# Fitting a Helical Minibinder to Ribosomal Protein bL17

How do you cover a patch of nonpolar side chains while satisfying the charged and polar groups around it? This site on large ribosomal subunit protein bL17 poses that problem, with methionine and leucine lying among arginines, aspartates and hydrogen-bonding groups.

The target sequence: MSYRKLGRPSDQRRAMLRNLVTDFLRYERITTTEARAKEVRKIAEKMITLGKRGDLHARRQALAYILDESVVKKLFDDIAPRYKERNGGYTRIFKLGPRRGDGAPLAVIELV

The starting binder, 85 residues long: EETIEEKEEFLKEVAIEYGARQQRKVPLIRKLIRALESGDNGREGRANRRKIRRDIRQAIQSMREFAEIYRKTLQFLQEQIREQQ

Predicted starting complex, target first:
Amino acid sequence: MSYRKLGRPSDQRRAMLRNLVTDFLRYERITTTEARAKEVRKIAEKMITLGKRGDLHARRQALAYILDESVVKKLFDDIAPRYKERNGGYTRIFKLGPRRGDGAPLAVIELV
Amino acid sequence: EETIEEKEEFLKEVAIEYGARQQRKVPLIRKLIRALESGDNGREGRANRRKIRRDIRQAIQSMREFAEIYRKTLQFLQEQIREQQ
């Protein structure tokens, strides 16, 4: 009960997620926990959809989230064009199971 | 709205992510060494080395960001434990 409001809503968790999405788009494949991979998927596919739109407004939205301008450039100039004929489903997740028996389940997320 | 236990588990997660990023630097450094050993001092060789150096800087920056996340999370956790004692 005394732990119900332990601090500000996960600023650190949001920062971690932002970093993971930026790294995913940079390397096109990352290993993390299954829970984080699913969160990365949701956002990465939104970012790819923005890249497919390609307009200035979409680019500004991507720049507001992605931590590295060169990754935004890669998203719009390289990644998004790969999926021109596809609507959604730009990523896949491979479950790897727990790290050390009873640890958090791990997964790989990669571009399709 | 996180519990202390949830924050502790997050710290472990951040530490793992930091270590993974540290390991990523090794192949980038090797790649730079090989590019330097090639002796290609032309435009293409210099451009390739600039790209590798940029990748190294970005890897270092990512590690620093995760170290910062860890430090802030630990700071909040320590403060919460003091207030709940």

Every structure and outcome here is computed, so statements about binding describe predicted interface quality, with no experiment behind them. Each candidate is made from the best design so far, the incumbent, and its edits carry forward only if it surpasses that design.

## Candidate 1

Do we gain or lose affinity with Ala47 to Glu, Asp55 to Asn and Glu65 to Asn? We lose predicted affinity. Of these second-helix positions, only Glu65 steadily touches the target in the incumbent, at target Asn19. The candidate cannot be placed reliably, so contacts do not explain the loss.

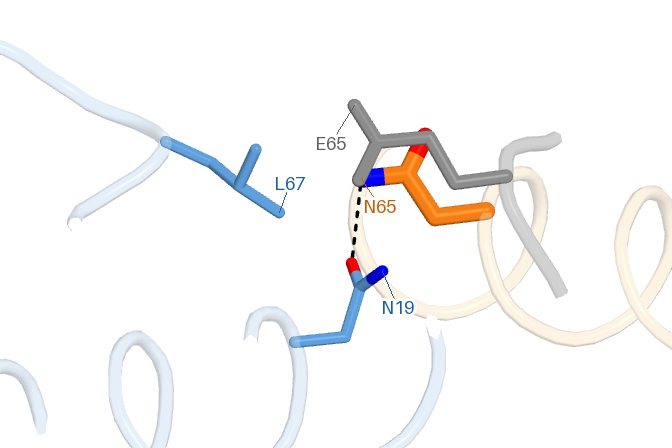
Glu65 to Asn near target Asn19 and Leu67, with the old side chain gray, the new one orange and target residues blue. In every panel, a dashed line is a polar contact in that particular model; the text goes by what most predictions agree on, which may be fewer bonds.

## Candidate 2

If we swap in Glu17 to Lys, Phe66 to Tyr and Ile69 to Lys, does the binder hold on differently? Yes, its predicted hold is far weaker, and its placement becomes uncertain. All three original residues lie against target Met16, and Glu17 also hydrogen-bonds to target Thr32. Surrounding that methionine with two lysines and a new hydroxyl plausibly disrupts a nonpolar cluster.

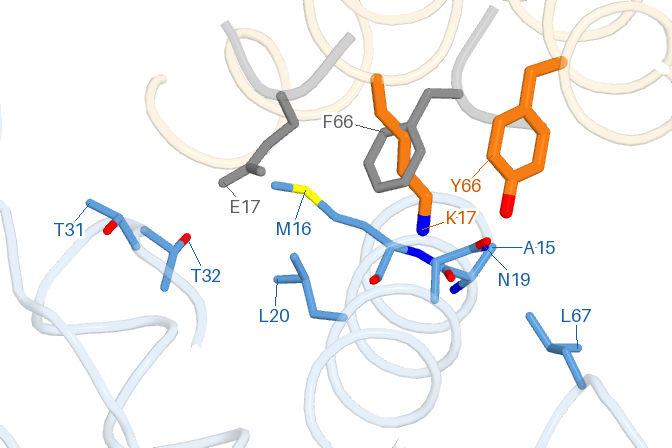
Glu17 to Lys and Phe66 to Tyr, overlaid on the incumbent's pose near target Met16, Asn19, Leu20 and Thr32.

## Candidate 3

Should we prioritize Glu2 to Arg, Phe10 to Ser and Gln80 to Ala? No, predicted binding falls sharply. In the incumbent, Glu2 in the opening loop forms a salt bridge with target Arg13, while first-helix Phe10 covers target Gln12, Arg13 and Met16. Gln80 has no steady partner. No dependable pose emerges, but charge reversal and loss of the ring are both reasonable suspects.

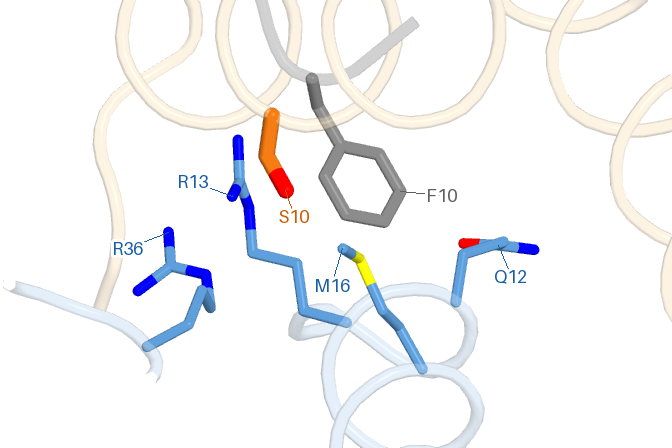
Phe10 to Ser, overlaid on the incumbent's pose near target Gln12, Arg13 and Met16.

## Candidate 4

Should we avoid combining Gln23 to Glu, Arg24 to Met and Gln80 to Leu? Yes, computed binding drops. Only Arg24, on the first helix, has a steady contact beforehand, resting against target Tyr27. With the new arrangement uncertain, we cannot identify the cause.

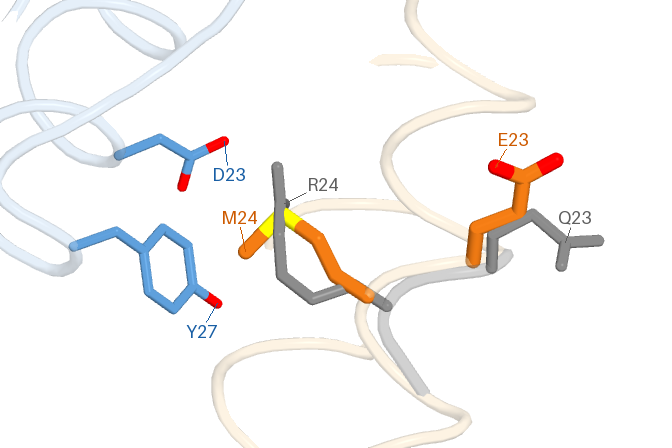
Arg24 to Met and Gln23 to Glu, overlaid on the incumbent's pose near target Asp23 and Tyr27.

## Candidate 5

Do Arg49 to Ile, Gln58 to Gly and Glu65 to Asn damage the interface? No, predicted binding improves greatly, and these three second-helix edits enter the new incumbent.

Gln58 hydrogen-bonds to target Arg26, Asp68 and Ser70, whereas Gly58 only grazes target Arg26 and Tyr27. Yet binder Asp55 now meets target Tyr27 through packing and a backbone hydrogen bond, and binder Arg24 bonds to the backbone of target Arg29. Asn65 adds a hydrogen bond to the existing contact with target Asn19, while position 49 remains unengaged.

Perhaps removing the glutamine side chain lets the helix settle more snugly. We cannot credit one edit, however, and Asn65 also appears in candidate 1, which loses ground.

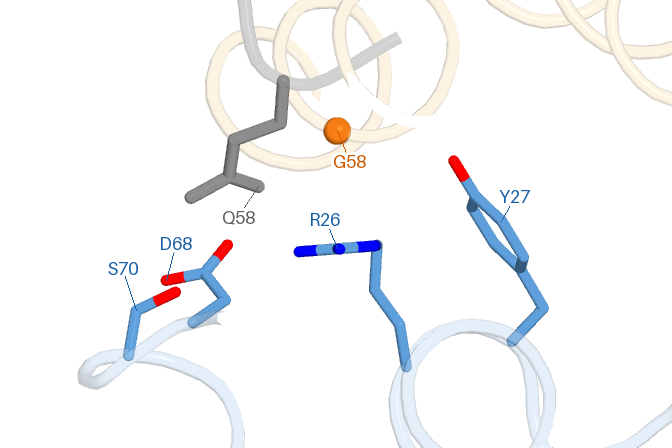
Gln58 to Gly near target Arg26, Tyr27, Asp68 and Ser70.

## Candidate 6

We need a binder at least as good as the incumbent: do Phe10 to Leu, Arg21 to His and Gln75 to Phe clear that bar? No, the prediction falls short. Leu10 keeps target Gln12 and Arg13 but no longer reaches target Met16. First-helix His21 replaces a salt bridge to target Asp23 with a hydrogen bond and packing, while position 75 still touches target Leu6. Reduced coverage and lost charge pairing could both contribute.

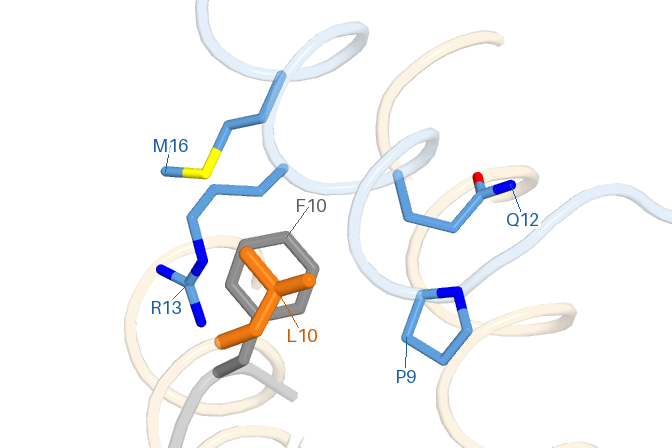
Phe10 to Leu near target Pro9, Gln12, Arg13 and Met16.

## Candidate 7

Which way does affinity move with Phe10 to Thr, Lys72 to Leu and Gln75 to Lys? It is predicted to fall steeply. Thr10 hydrogen-bonds to target Arg13 but gives up the ring's broad packing. On the second helix, Leu72 retains target Gln12, and Lys75 lets go of target Leu6. The new polar bond seems poor compensation for the surface uncovered.

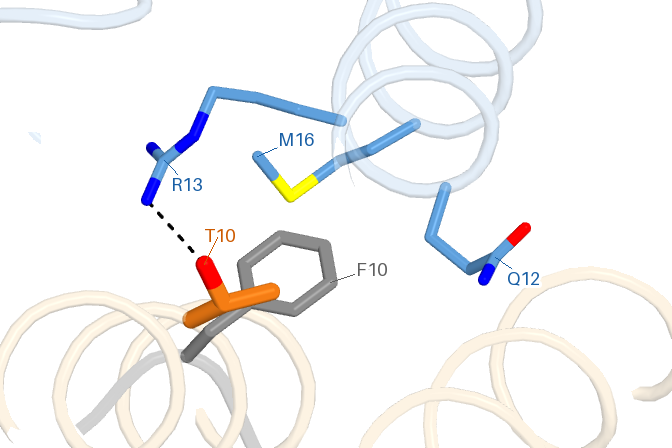
Phe10 to Thr near target Gln12, Arg13 and Met16.

## Candidate 8

Does the grip change with Glu2 to Asp, Arg54 to Lys and Phe66 to Lys? Yes, the modelled grip is much weaker, with no trustworthy pose. In the incumbent, Glu2 touches target Pro9 and pairs with target Arg13, and Arg54 merely brushes target Ser70. Phe66 nestles against target Met16, Asn19 and Leu20, where burying a charge is probably costly, although that edit is not isolated.

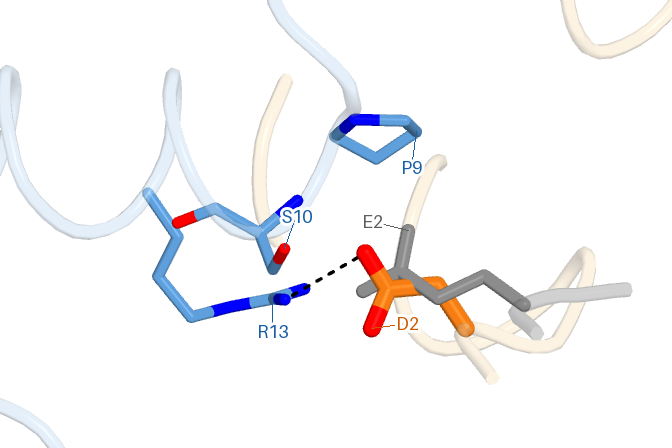
Glu2 to Asp near target Pro9, Ser10 and Arg13.

## Candidate 9

Would you put Phe10 to Glu, Arg21 to Asn and Arg24 to Glu first in line for making? You should not, as expected binding falls heavily. Glu10 trades aromatic packing for a salt bridge with target Arg13. Asn21 scarcely reaches target Asp23, which pairs with binder Lys25 instead. Glu24 leaves target Tyr27 and Arg29 for a hydrogen bond to target Thr31. These new pairings apparently cannot replace what is lost.

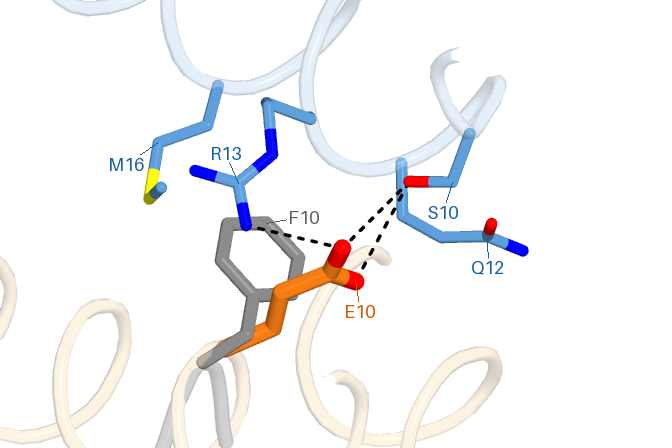
Phe10 to Glu near target Ser10, Gln12, Arg13 and Met16.

## Candidate 10

Should we steer clear of Arg24 to Phe, Phe66 to Leu and Lys72 to Trp? Not necessarily: the set is predicted to be about neutral, so the incumbent stays. Phe24 keeps target Tyr27 without the bond to target Arg29. Leu66 only skims target Met16 and Asn19, and Trp72 makes glancing contact with target Leu6 and Gln12. These thinner contacts do not explain the tie, but Phe66 is evidently replaceable in this combination.

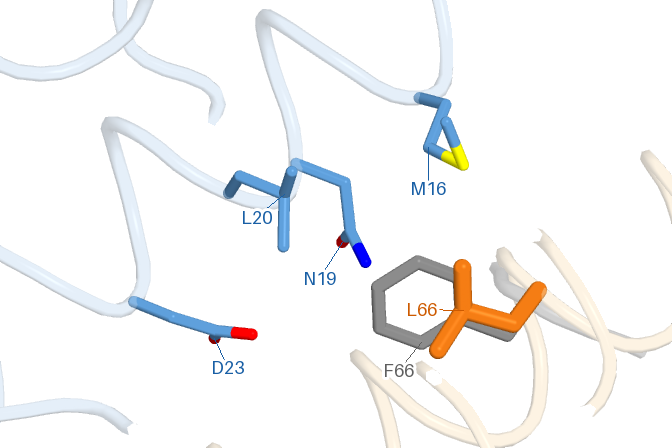
Phe66 to Leu near target Met16, Asn19, Leu20 and Asp23.

## Candidate 11

Is the interface harmed by Glu2 to Arg, Lys12 to Glu and Arg24 to Tyr? Yes, modelled binding suffers. Tyr24 preserves the contacts with target Tyr27 and Arg29, and first-helix Glu12 gains a salt bridge to target Arg99. However, Arg2 disengages, and binder Glu6 loses its backbone hydrogen bond with target Arg13. Repulsion from that target arginine may loosen this end of the binder.

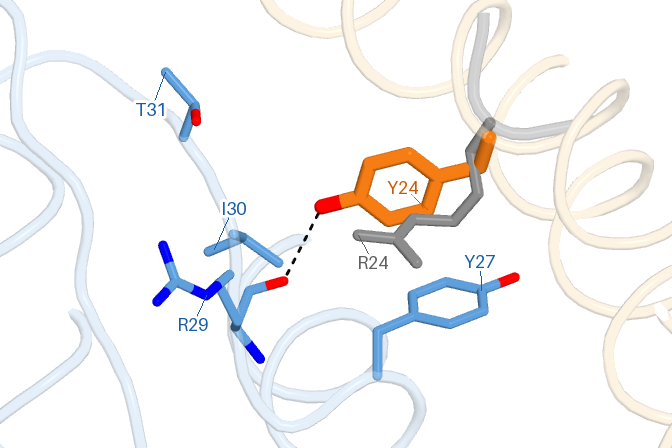
Arg24 to Tyr near target Tyr27, Arg29, Ile30 and Thr31.

## Candidate 12

Can Glu2 to Trp, Glu13 to Met and Ser62 to Asn at least match the incumbent? No, predicted binding falls far short. Trp2 and Met13 preserve their predecessors' packing but forfeit salt bridges to target Arg13 and Arg36, respectively. On the second helix, the larger Asn62 touches target Asp23 without serine's hydrogen bond to it. Packing alone seems insufficient at these charged residues.

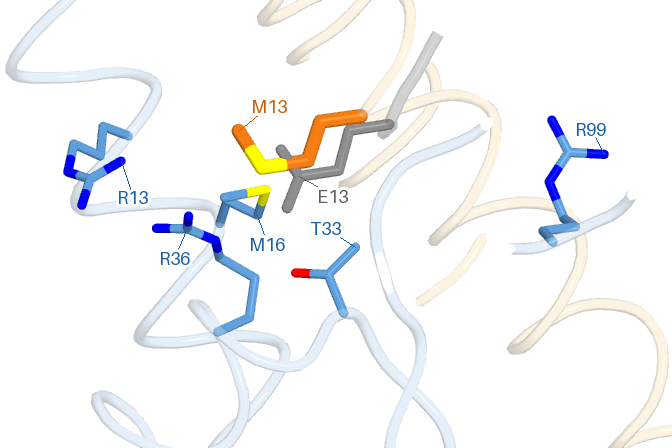
Glu13 to Met near target Met16, Thr33 and Arg36.

## Candidate 13

Is affinity gained or lost with Asp55 to Thr, Ile69 to Thr and Gln75 to Met? Computed affinity is lost, and the binder shifts. Thr55 releases target Tyr27, and Met75 releases target Leu6. Thr69 keeps target Met16 and hydrogen-bonds to target Asn19, but loses target Ala15. Weaker anchoring along the second helix could account for the movement.

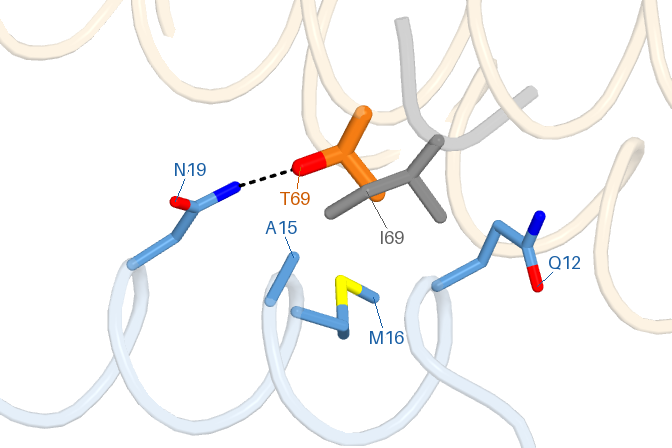
Ile69 to Thr near target Gln12, Ala15, Met16 and Asn19.

## Candidate 14

With Glu17 to Leu, Phe66 to Trp and Ile69 to Leu, is the hold any different? Yes, it is predicted to weaken. Trp66 and Leu69 retain their predecessors' partners, and Trp66 adds a hydrogen bond to target Asp23. Leucine's side chain at binder position 17 cannot hydrogen-bond to target Thr32, and some contacts with target Arg13 and Arg36 disappear. Those losses may outweigh the gains.

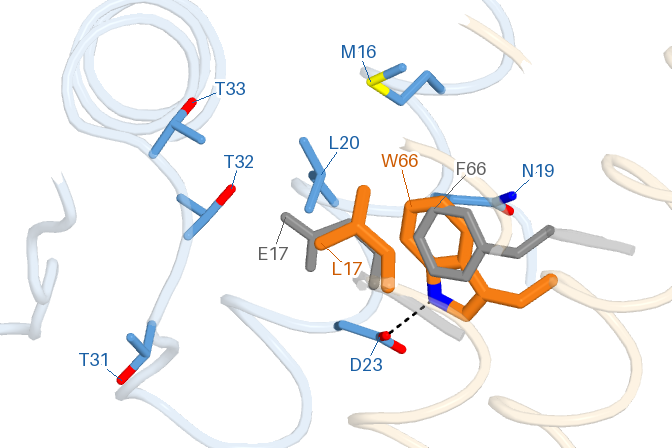
Phe66 to Trp and Glu17 to Leu near target Met16, Leu20, Asp23 and Thr32.

## Candidate 15

Do Glu13 to Ile, Glu17 to His and Arg24 to Met deserve priority? No, expected binding falls. His17 preserves the hydrogen bond to target Thr32, and Met24 stays against target Tyr27 while losing the bond to target Arg29. Ile13 touches target Met16 and Thr33 but offers target Arg36 no counter-charge, a plausible weakness shared with candidate 12.

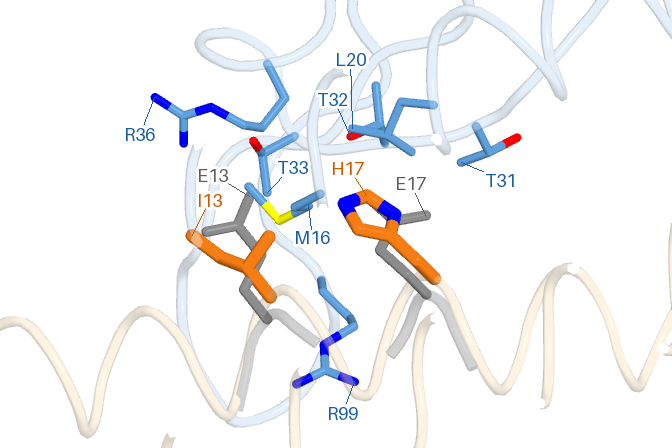
Glu17 to His and Glu13 to Ile near target Met16, Thr32, Thr33 and Arg36.

## Candidate 16

Are Glu2 to Ile, Glu17 to Asp and Leu28 to Glu a combination to avoid? Yes, predicted binding drops sharply. Asp17 still hydrogen-bonds to target Thr32, and first-helix Glu28 meets target Tyr27 more fully than leucine does. Ile2 keeps only target Pro9, surrendering the salt bridge to target Arg13, while binder Glu6 and Glu13 also lose contacts. The trouble may lie toward the binder's N-terminus.

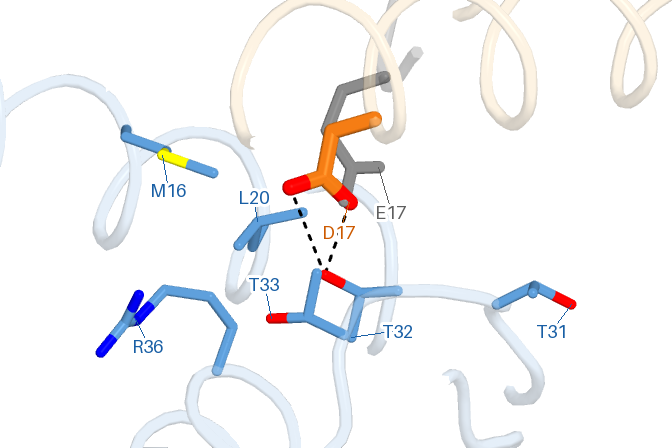
Glu17 to Asp near target Met16, Leu20 and Thr32.

## Candidate 17

Do Glu17 to Asp, Arg21 to Lys and Phe76 to Leu hurt the interface? No, predicted binding benefits, and all three edits carry forward in the new incumbent.

Asp17 keeps its bond to target Thr32 and exchanges target Leu20 for Met16. Lys21 preserves the salt bridge to target Asp23. Binder Glu13 gains a hydrogen bond to target Thr33, and binder Ile16 moves from target Arg99 to Asp102. On the second helix, Leu76 abandons the target stretch from Leu6 to Pro9, and Ser62 loses its bonds to target Asn19.

A better-seated first helix may outweigh those losses. Because Asp17 also appears in candidate 16, it cannot guarantee a gain.

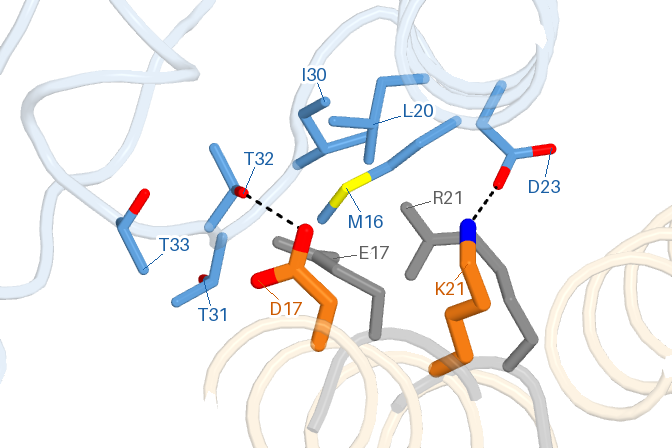
Glu17 to Asp and Arg21 to Lys near target Met16, Asp23, Thr32 and Thr33.

## Candidate 18

Do Glu13 to Asp, Asp17 to Asn and Arg24 to Met meet the incumbent's standard? Yes, they roughly match it in predicted binding, without displacing it. Asp13 loses packing and the bond to target Thr33 but keeps the salt bridge to target Arg36. Asn17 still bonds to target Thr32, and Met24 still lies against target Tyr27. Each replacement seems to preserve its position's main job.

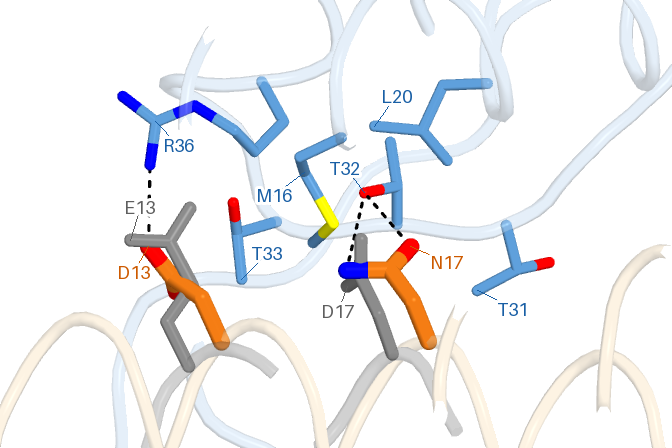
Asp17 to Asn and Glu13 to Asp near target Met16, Thr32, Thr33 and Arg36.

## What does this target want from a binder?

The best design overall is candidate 17, predicted to bind far better than the start. It carries Glu17 to Asp, Arg21 to Lys, Arg49 to Ile, Gln58 to Gly, Glu65 to Asn and Phe76 to Leu.

Its sequence: EETIEEKEEFLKEVAIDYGAKQQRKVPLIRKLIRALESGDNGREGRANIRKIRRDIRGAIQSMRNFAEIYRKTLQLLQEQIREQQ

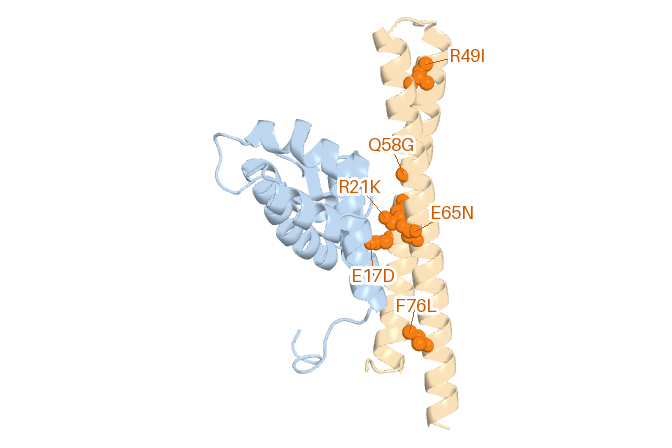
The final complex, with the target pale blue, the binder pale orange and side chains that differ from the start as orange spheres.

The predictions favor nonpolar cover for target Met16, supplied by binder Phe10, Phe66 and Ile69. Every candidate replacing Phe10 or Ile69 loses ground, whereas leucine at position 66 is tolerated in one combination.

Around that center, they favor complementary charges: glutamate at binder position 2 for target Arg13, an acid at position 13 for target Arg36, and lysine or arginine at position 21 for target Asp23. Binder position 17 appears to need a hydrogen-bonding group for target Thr32, though not necessarily a charge. Position 24 can accept a long or aromatic side chain against target Tyr27. On the second helix, the favored arrangement combines Gly58 with Asp55 against target Tyr27, Ser62 bonded to target Asp23 and Asn65 bonded to target Asn19.

The predictions disfavor putting small polar or charged residues into the nonpolar cluster, and stripping away the acids that face the target's arginines. Since every candidate combines edits, these preferences remain inferences, strongest where the same pattern recurs.